# Designing a nanobody against the chaperone NapD

The surface of NapD that this nanobody covers is made mostly of β-strands. It offers aliphatic side chains, exposed tyrosines and several glutamates, and all three of the binder's CDR loops reach it.

The target, NapD from Desulfobulbaceae: MLVASGYVEVNEESELEQVKATLEADNIEVTEAQGVKIVFLIERDRAGEVKAALDGLKDIPGVRTVYLAYYSLECSDQEKDELLA

The starting nanobody: EVQLVESGGGTVQPGGSLRLSCEVSGTSFLPLFEGWDRQAPGKQRELVATILINGRTFYADSVKGRFAISRDKDKNTVYLEMNNLKPEDTAVYYCDVISINLDSGGASHSWGQGTQVTVSS

Predicted complex (target, then binder):
Amino acid sequence: MLVASGYVEVNEESELEQVKATLEADNIEVTEAQGVKIVFLIERDRAGEVKAALDGLKDIPGVRTVYLAYYSLECSDQEKDELLA
Amino acid sequence: EVQLVESGGGTVQPGGSLRLSCEVSGTSFLPLFEGWDRQAPGKQRELVATILINGRTFYADSVKGRFAISRDKDKNTVYLEMNNLKPEDTAVYYCDVISINLDSGGASHSWGQGTQVTVSS
């Protein structure tokens, strides 16, 4: 089980509910939302699945930035480096 | 800024119990990852127990079934209940927290000063 957590920033507060709904539809838990920030928690069985979910965050309409605050160390150091910018 | 205050360490006999507490304080912070590490003399620091923002918990194999991590959100306090303590549990125990700042953004990883746990026969 691998975990990634951080937040996305939306372009405007008015887009927050739409972006939150999109995250939830993609099976990404929203644990908190305040202002333009939505806190996410991604849990997957494989590093590739976590990477795919993280990469997809940038493509969600209304998302301005993605900030990764934590990633599980169950994968190799090389895989962790590939997931982080 | 985030501040951590640890308590509850001490000396016990094998088979005894202790409860560690870590009070987390600060402004505009949201804890994503809260846990306990330990470091015995001459050893590397190791993760003991973790509780995630969604309540999911993880334990090192060496402590499963004996230790329990919990959180009181109202008090911003993380607890580690340690039962059936063994001499090999002797270490300095550190509370650690990864948090984000909801106002300014960004993340930080903070540790407490450590509390000594000694299990002596």
């Amino acid at each position: 089980m691998l975990v990634a957590s951080g937040y996305v920033e939306v372009n405007e507060e008015s887009e927050l509910e739409q972006v939150k709904a999109t995250l939830e539809a993609d099976n990404i838990e929203v644990t908190e939302a305040q202002g333009v920030k939505i806190v996410f928690l991604i849990e997957r069985d494989r590093a590739g699945e976590v990477k795919a979910a993280l990469d997809g965050l940038k493509d969600i309409p209304g998302v301005r930035t993605v900030y990764l605050a934590y990633y599980s160390l169950e994968c190799s150091d090389q895989e962790k480096d590939e997931l982080l910018a | 800024e985030v501040q951590l205050v640890e308590s509850g360490g001490g000396t016990v006999q094998p088979g005894g119990s202790l409860r560690l507490s870590c009070e987390v304080s600060g402004t505009s912070f949201l804890p994503l990852f809260e846990g306990w590490d330990r470091q015995a003399p001459g050893k590397q620091r190791e993760l003991v127990a973790t509780i995630l923002i969604n309540g999911r918990t993880f334990y090192a194999d060496s402590v499963k079934g004996r230790f329990a991590i919990s959180r009181d959100k109202d008090k911003n306090t993380v607890y580690l209940e340690m039962n059936n303590l063994k001499p090999e549990d002797t270490a300095v125990y550190y509370c650690d927290v990864i948090s984000i700042n909801l106002d300014s953004g960004g993340a930080s990883h903070s540790w407490g000063q450590g509390t000594q746990v000694t299990v002596s026969s």

Every structure and binding effect described here is computed, and none has been measured. Residues are numbered sequentially along each chain, not by an antibody scheme. Each step makes replacements in the baseline, the best design so far, and is compared with it.

## Step 1: L30V, F33L, I53F and A107L

The binder's Leu30 rests on the target's Glu32 and Val39, Phe33 on Tyr70, and Ile53 on Thr31. Its Ala107 touches target Ala69 and Tyr67, with a backbone hydrogen bond to the latter. Are these replacements harmful or helpful?

Harmful, the prediction suggests. No reliable bound arrangement emerges. All the side chains stay hydrophobic, so shape may be the problem, but none can be singled out.

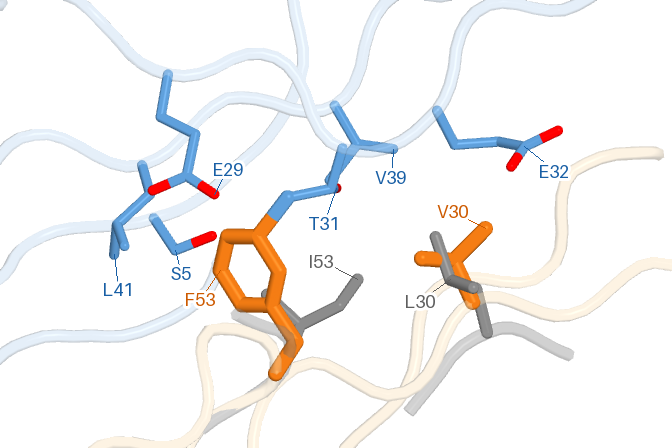
L30V and I53F near target Thr31, Glu32 and Val39, with old side chains in gray, new ones in orange and target residues in blue. Here and below, any dashes link polar atoms that lie close in one sampled model; some don't hold up in repeat predictions, and the text doesn't count them.

## Step 2: L52A, D103E, S104Y and G106P

The binder's Leu52 touches target Val3, Asp103 grazes Gln34 and Lys37, Ser104 has no lasting partner, and the Gly106 backbone hydrogen-bonds to Tyr7. Does this set weaken predicted binding?

Yes, it does, and the binder's placement becomes uncertain. Alanine offers less packing surface, while proline restricts the backbone and lacks an amide hydrogen. Either could contribute.

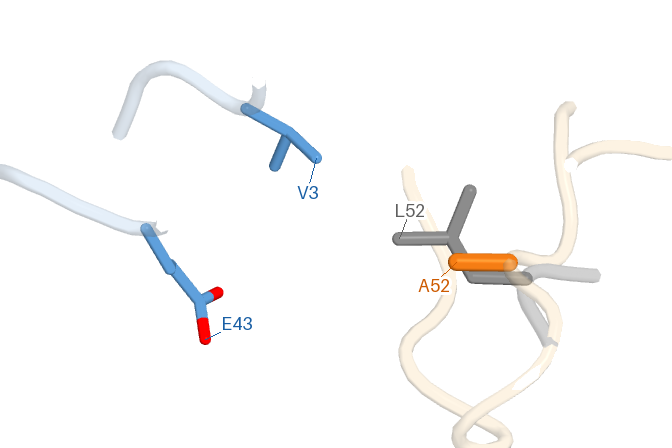
L52A beside target Val3 and Glu43.

## Step 3: F58Y and G106Y

The binder's Phe58 only brushes target Val3, while Gly106 has its backbone bond to Tyr7. How does this pair change affinity for the target?

It probably lowers it, according to the model, which finds no convincing complex. A bulky residue may disturb the backbone at 106, though the two effects cannot be separated here.

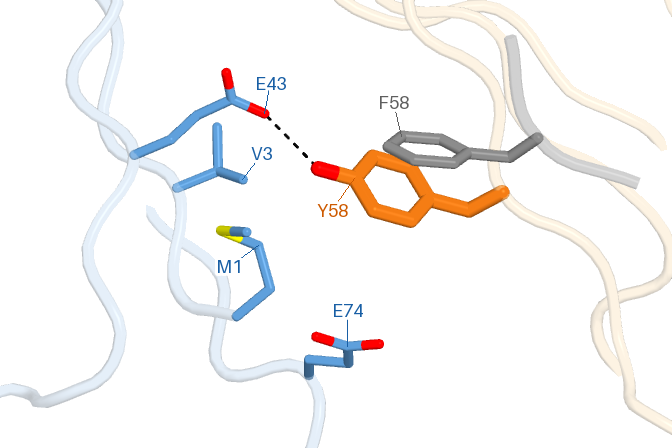
F58Y with target Met1, Val3, Glu43 and Glu74.

## Step 4: G106N

The binder's Gly106, bonded to target Tyr7, now changes alone. Does asparagine improve binding, or is it a liability?

It is a predicted liability, leaving no dependable pose. Glycine adopts backbone angles that other residues find costly, and this version of CDR3 may need that freedom to reach Tyr7.

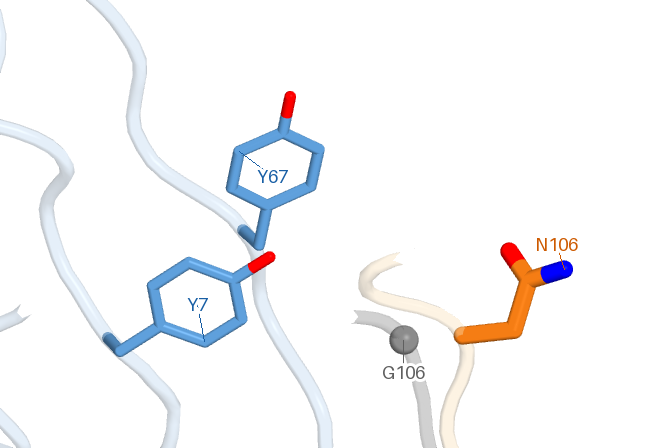
G106N near target Tyr7 and Tyr67.

## Step 5: N54S

In CDR2, the binder's Asn54 hydrogen-bonds to target Glu29 and lies against Leu41. Is serine harmful or helpful?

Harmful, by the computed result, and the binder no longer docks convincingly. Serine can also donate a hydrogen bond, but it may be too short to reach the glutamate while covering the leucine.

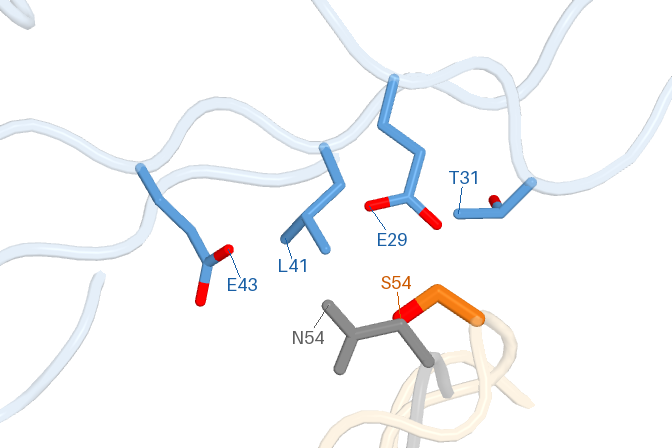
N54S among target Glu29, Thr31, Leu41 and Glu43.

## Step 6: F33N, L52M, G105Y and G106P

The binder's Phe33 sits on target Tyr70 and Leu52 on Val3. Its Gly105 skims Tyr7 and Lys37, and Gly106 bonds to Tyr7. Do these replacements weaken binding?

Yes, they are predicted to, and no trustworthy pose remains. Removing both glycines could stiffen CDR3 in an unsuitable shape, although the changes at 33 and 52 may matter too.

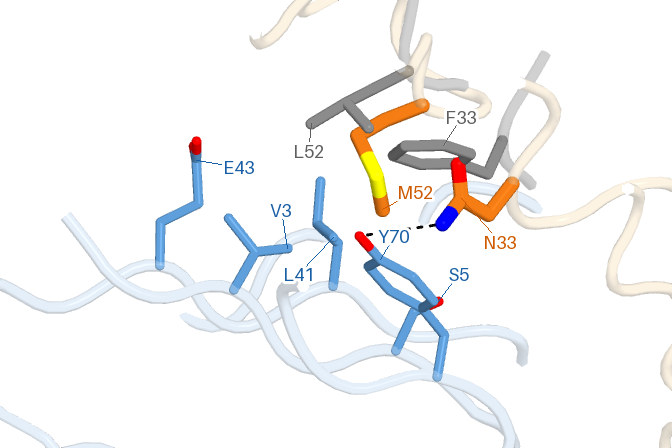
L52M and F33N with target Val3, Leu41 and Tyr70.

## Step 7: F33V

The binder's Phe33 lies against the ring of target Tyr70. How does valine here change affinity?

It probably raises it, the model indicates, and F33V enters the baseline. Val33 still touches Tyr70, so a change of partner does not explain the gain. A compact hydrophobic side chain may simply fit more easily.

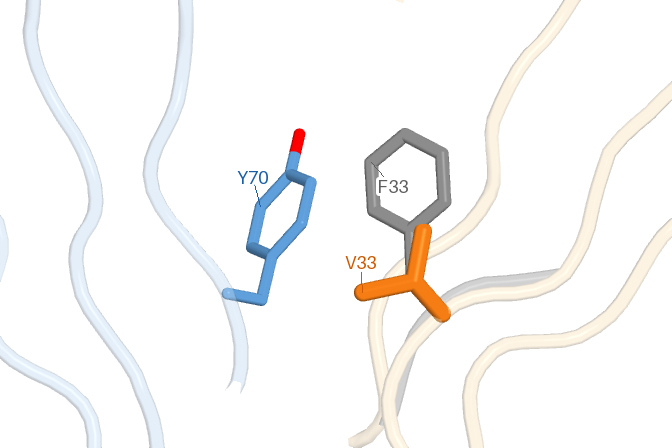
F33V beside target Tyr70.

## Step 8: I98A and A107S

The binder's Ile98 also touches target Tyr70, while Ala107 meets Ala69 and bonds to Tyr67 through its backbone. Does this pair improve binding, or is it a liability?

The prediction makes it a liability. Ala98 keeps Tyr70, but Ser107 retains only Ala69, and the backbone bond to target Tyr7 passes from binder Gly106 to Gly105. Losing the hold on Tyr67 is a plausible cost.

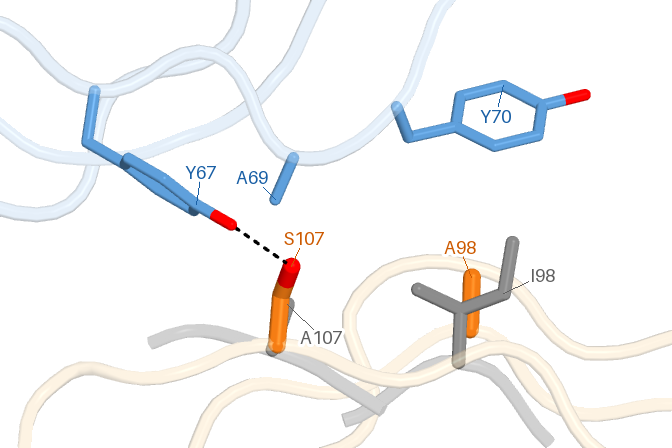
A107S and I98A with target Tyr67, Ala69 and Tyr70.

## Step 9: I53T and G105W

The binder's Ile53 covers target Thr31, and Gly105 lightly touches Tyr7 and Lys37. Are these replacements harmful or helpful?

Harmful, apparently, in the model. Trp105 gains a backbone bond to target Tyr7 and spreads over Tyr7, Gln34, Lys37 and Val39, but Thr53 hardly reaches Thr31. The binder's Leu32 also leaves target Ser5, Leu52 leaves Leu41, and Leu102 loses its backbone bond to Lys37. The large ring may win its contacts by displacing others.

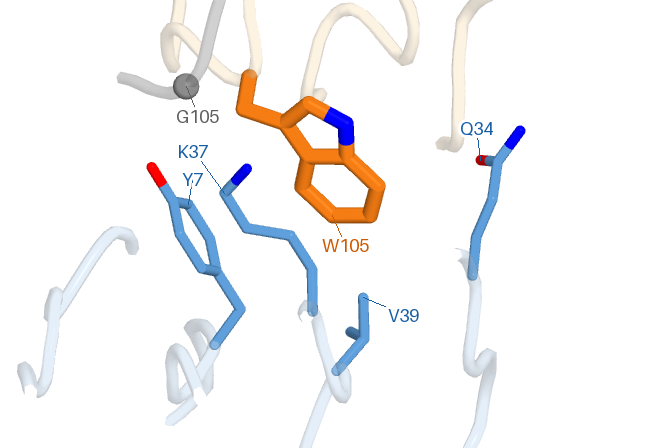
G105W among target Tyr7, Gln34, Lys37 and Val39.

## Step 10: F58Y, I98A, I100L and A107S

In the baseline, the binder's Phe58 touches target Val3, Ile98 touches Tyr70, Ile100 touches Tyr7, and Ala107 meets Tyr67 and Ala69. Does this combination weaken binding?

No, it strengthens predicted binding, and all four replacements are carried forward. Tyr58 lies on target Met1 and hydrogen-bonds to Glu43, using the hydroxyl that phenylalanine lacks. Leu100 reaches Gly6, Tyr7, Val39, Tyr67 and Ala69, Ala98 keeps Tyr70, and Ser107 hydrogen-bonds to Tyr67.

Elsewhere, binder Leu52 adds target Glu43, and Leu102 gains packing on Gln34 but loses its backbone bond to Lys37. The Tyr7 bond moves from binder Gly106 to Gly105. Since I98A and A107S fare worse without the other two, F58Y, I100L or both seem to tip the balance.

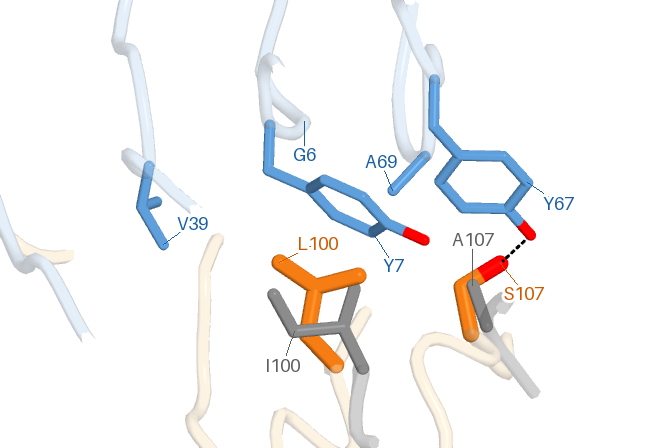
I100L and A107S with target Tyr7, Val39, Tyr67 and Ala69.

## Step 11: I53T, N54D, R56D and L102R

The binder's Ile53 touches target Thr31, Asn54 hydrogen-bonds to Glu29 and Glu43, and Arg56 forms a salt bridge with Glu43. Its Leu102 lies on target Gln34, Lys37 and Val39. How do these replacements change affinity?

Predicted affinity falls sharply, with no credible pose. Charge repulsion is a likely reason: the aspartates would face glutamates, and the arginine would approach a lysine. Their separate shares are unknown.

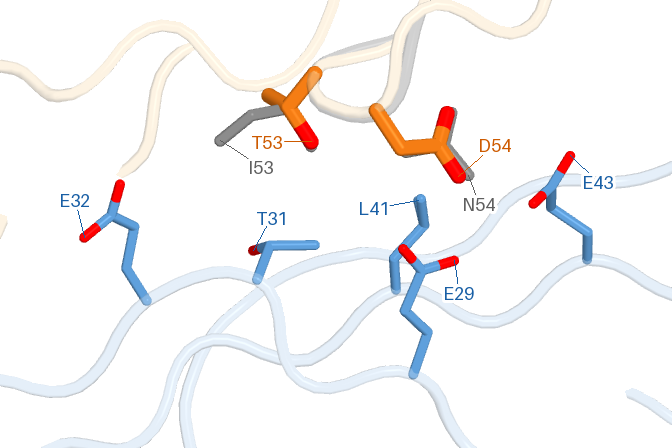
N54D and I53T, overlaid on the earlier design's pose, near target Glu29, Thr31 and Glu43.

## Step 12: G106Y and S108L

The binder's Gly106 now only grazes target Tyr67, and Ser108 has no persistent contact. Does this pair improve binding, or is it a liability?

It improves modelled binding, and both replacements join the baseline. Neither new side chain does much against the target. However, binder Leu102 and Ser107 gain backbone bonds to target Lys37 and Tyr67, respectively, while Leu100 leaves Tyr67.

The benefit may come indirectly, through loop shape. G106Y also appears in step 3, and it may be tolerated now because Gly105 has taken over the bond to Tyr7.

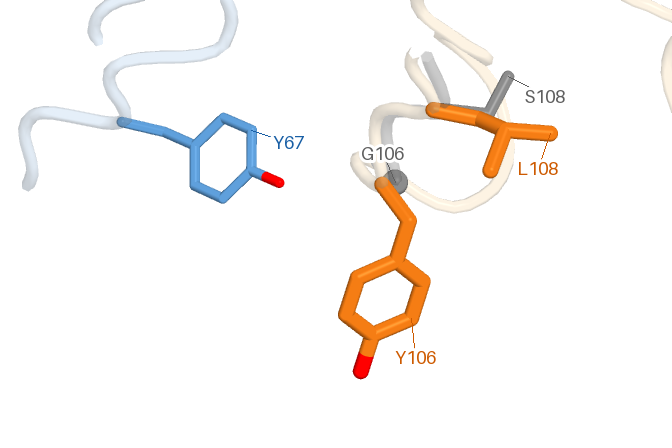
G106Y and S108L near target Tyr67.

## Step 13: L30K and H109Y

The binder's Leu30 rests on target Glu32 and Val39, and His109 on Tyr70. Are these replacements harmful or helpful?

Very harmful, the prediction suggests. Lys30 makes a salt bridge with Glu32 but gives up Val39, while Tyr109 stays on Tyr70. Binder Tyr58 picks up target Val3 and Leu102 picks up Glu32, but Ser107 loses its backbone bond to Tyr67. An exposed ion pair may be poor compensation for hydrophobic packing, though H109Y could share the blame.

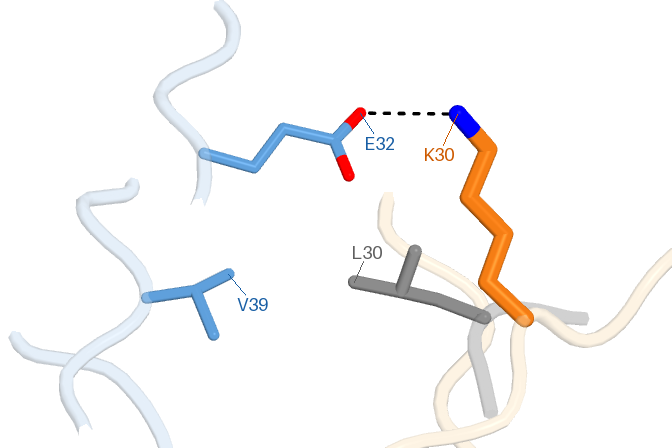
L30K beside target Glu32 and Val39.

## Step 14: E34A

The binder's Glu34 makes no lasting contact with NapD. Does alanine here weaken binding?

Yes, in the prediction it does. Ala34 has no steady partner either, yet binder Ser107 loses its backbone bond to target Tyr67. Direct contacts offer no explanation, but Glu34 may help support the binder's loops.

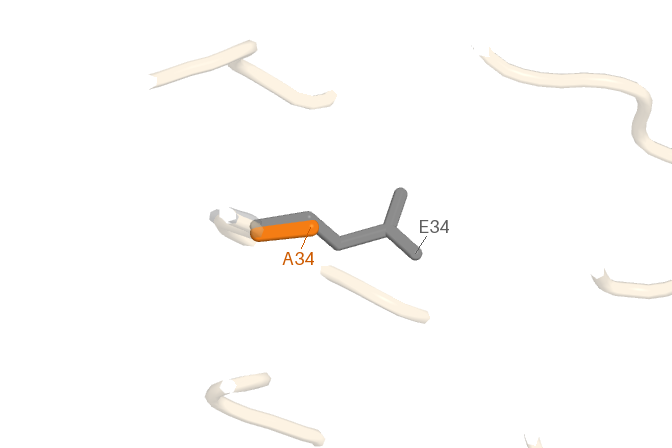
E34A in the binder, with no target residue close enough to be drawn.

## Step 15: L32N, Y58R, L102N and S107N

The binder's Leu32 touches target Ser5, Tyr58 meets Met1 and Glu43, Leu102 meets Gln34 and Lys37, and Ser107 meets Tyr67 and Ala69. How does this set change affinity?

It is expected to lower it greatly, and no pose is well supported. Making both leucines polar probably sacrifices packing, and asparagine may crowd position 107. With all three loops altered, the cause stays open.

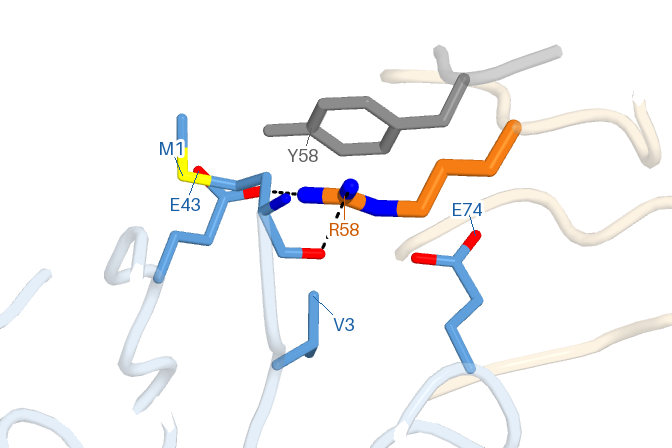
Y58R with target Met1, Val3, Glu43 and Glu74.

## Step 16: L52T

The binder's Leu52 spans target Val3, Leu41 and Glu43. Does threonine improve binding, or is it a liability?

It is a serious predicted liability. Thr52 reaches only Leu41. Although binder Tyr58 now touches Val3, Asn54 loses its bond to target Glu43, and Ser107 its hydrogen bonding to Tyr67. A shorter, more polar side chain apparently cannot cover this patch, and the effect seems to extend to CDR3.

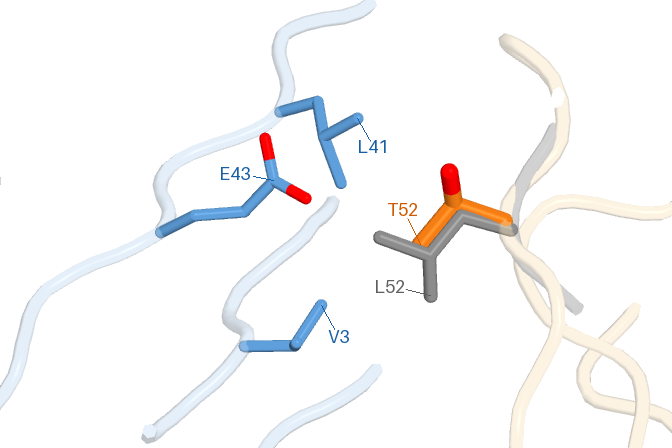
L52T among target Val3, Leu41 and Glu43.

## Step 17: V33Y

The binder's Val33 sits against target Tyr70. Is tyrosine here harmful or helpful?

Strongly harmful, as computed. Tyr33 still touches Tyr70, but binder Arg56 stops packing against target Glu43, and Ser107 no longer hydrogen-bonds to Tyr67. The ring may push the binder out of position, consistent with valine also outperforming phenylalanine.

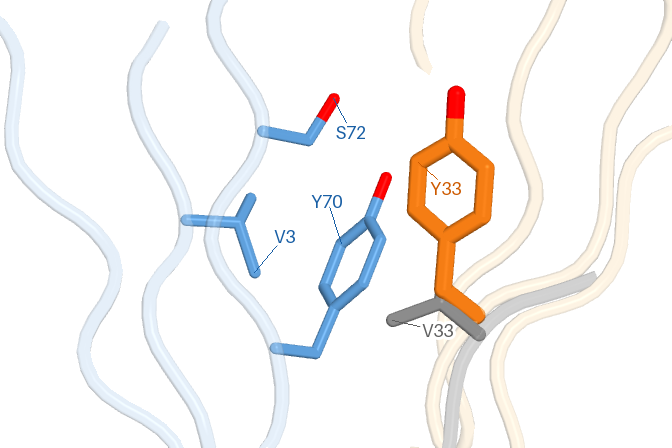
V33Y with target Val3, Tyr70 and Ser72.

## Step 18: N54M and S107W

The binder's Asn54 bonds to target Glu29 and Glu43 and touches Leu41, while Ser107 bonds to Tyr67 and touches Ala69. Does this pair weaken binding?

Yes, by a wide predicted margin, and the model cannot place the binder with confidence. Methionine cannot donate asparagine's side-chain hydrogen bonds, and tryptophan is probably too large for serine's place. Either could be responsible.

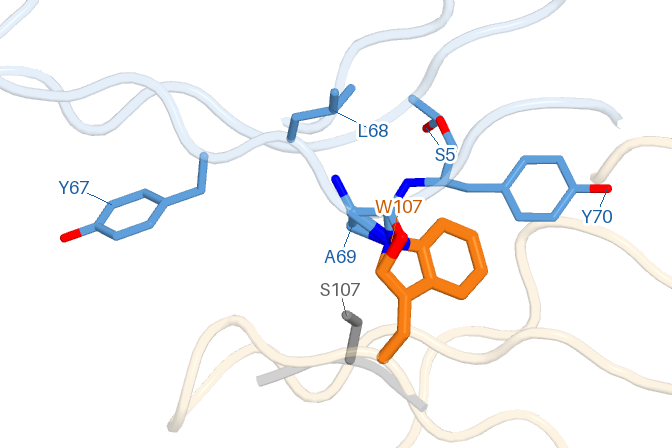
S107W near target Ser5, Tyr67, Ala69 and Tyr70.

## The resulting design

The best design is the baseline from step 12, carrying F33V, F58Y, I98A, I100L, G106Y, A107S and S108L. It is predicted to bind far better than the starting nanobody, with moderate confidence in the modelled interface.

Its sequence: EVQLVESGGGTVQPGGSLRLSCEVSGTSFLPLVEGWDRQAPGKQRELVATILINGRTYYADSVKGRFAISRDKDKNTVYLEMNNLKPEDTAVYYCDVASLNLDSGYSLHSWGQGTQVTVSS

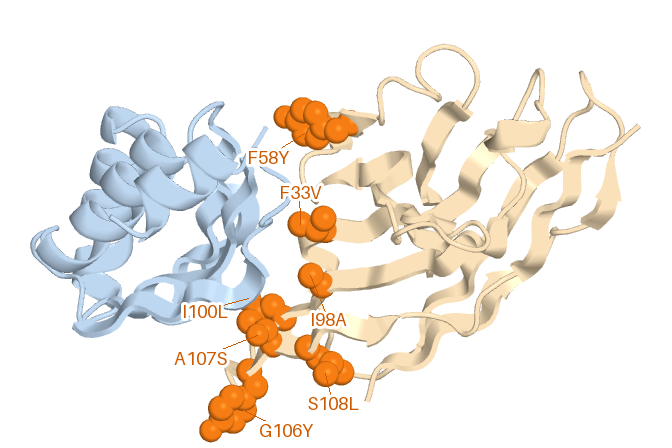
The whole final complex, with the target in pale blue, the binder in pale orange and side chains that differ from the start as orange spheres.

## What NapD wants from a binder

In CDR2, the predictions favor hydrophobic cover next to partners for the target's glutamates. The binder's Leu52 covers target Val3 and Leu41, and Ile53 covers Thr31. Its Asn54 and Arg56 engage target Glu29 and Glu43, with Tyr58 also bonding to Glu43.

In CDR1, they favor compact valine at 33 against target Tyr70, and keeping Glu34 although it has no steady target contact. The leucines at 30 and 32, on target Val39 and Ser5, are changed only within groups that fare worse.

In CDR3, the favored design places Leu100 on target Tyr7, Ala98 and His109 on Tyr70, and small Ser107 by Tyr67 and Ala69. Backbone bonds run from binder Leu102, Gly105 and Ser107 to target Lys37, Tyr7 and Tyr67, respectively.

The predictions argue against shortening residues 52 or 54, an aromatic ring at 33, and replacing the glycine whose backbone holds Tyr7. Less directly, they disfavor acids facing the glutamates and bulk at 107. A new contact appears worthwhile only if the rest of the interface stays in place.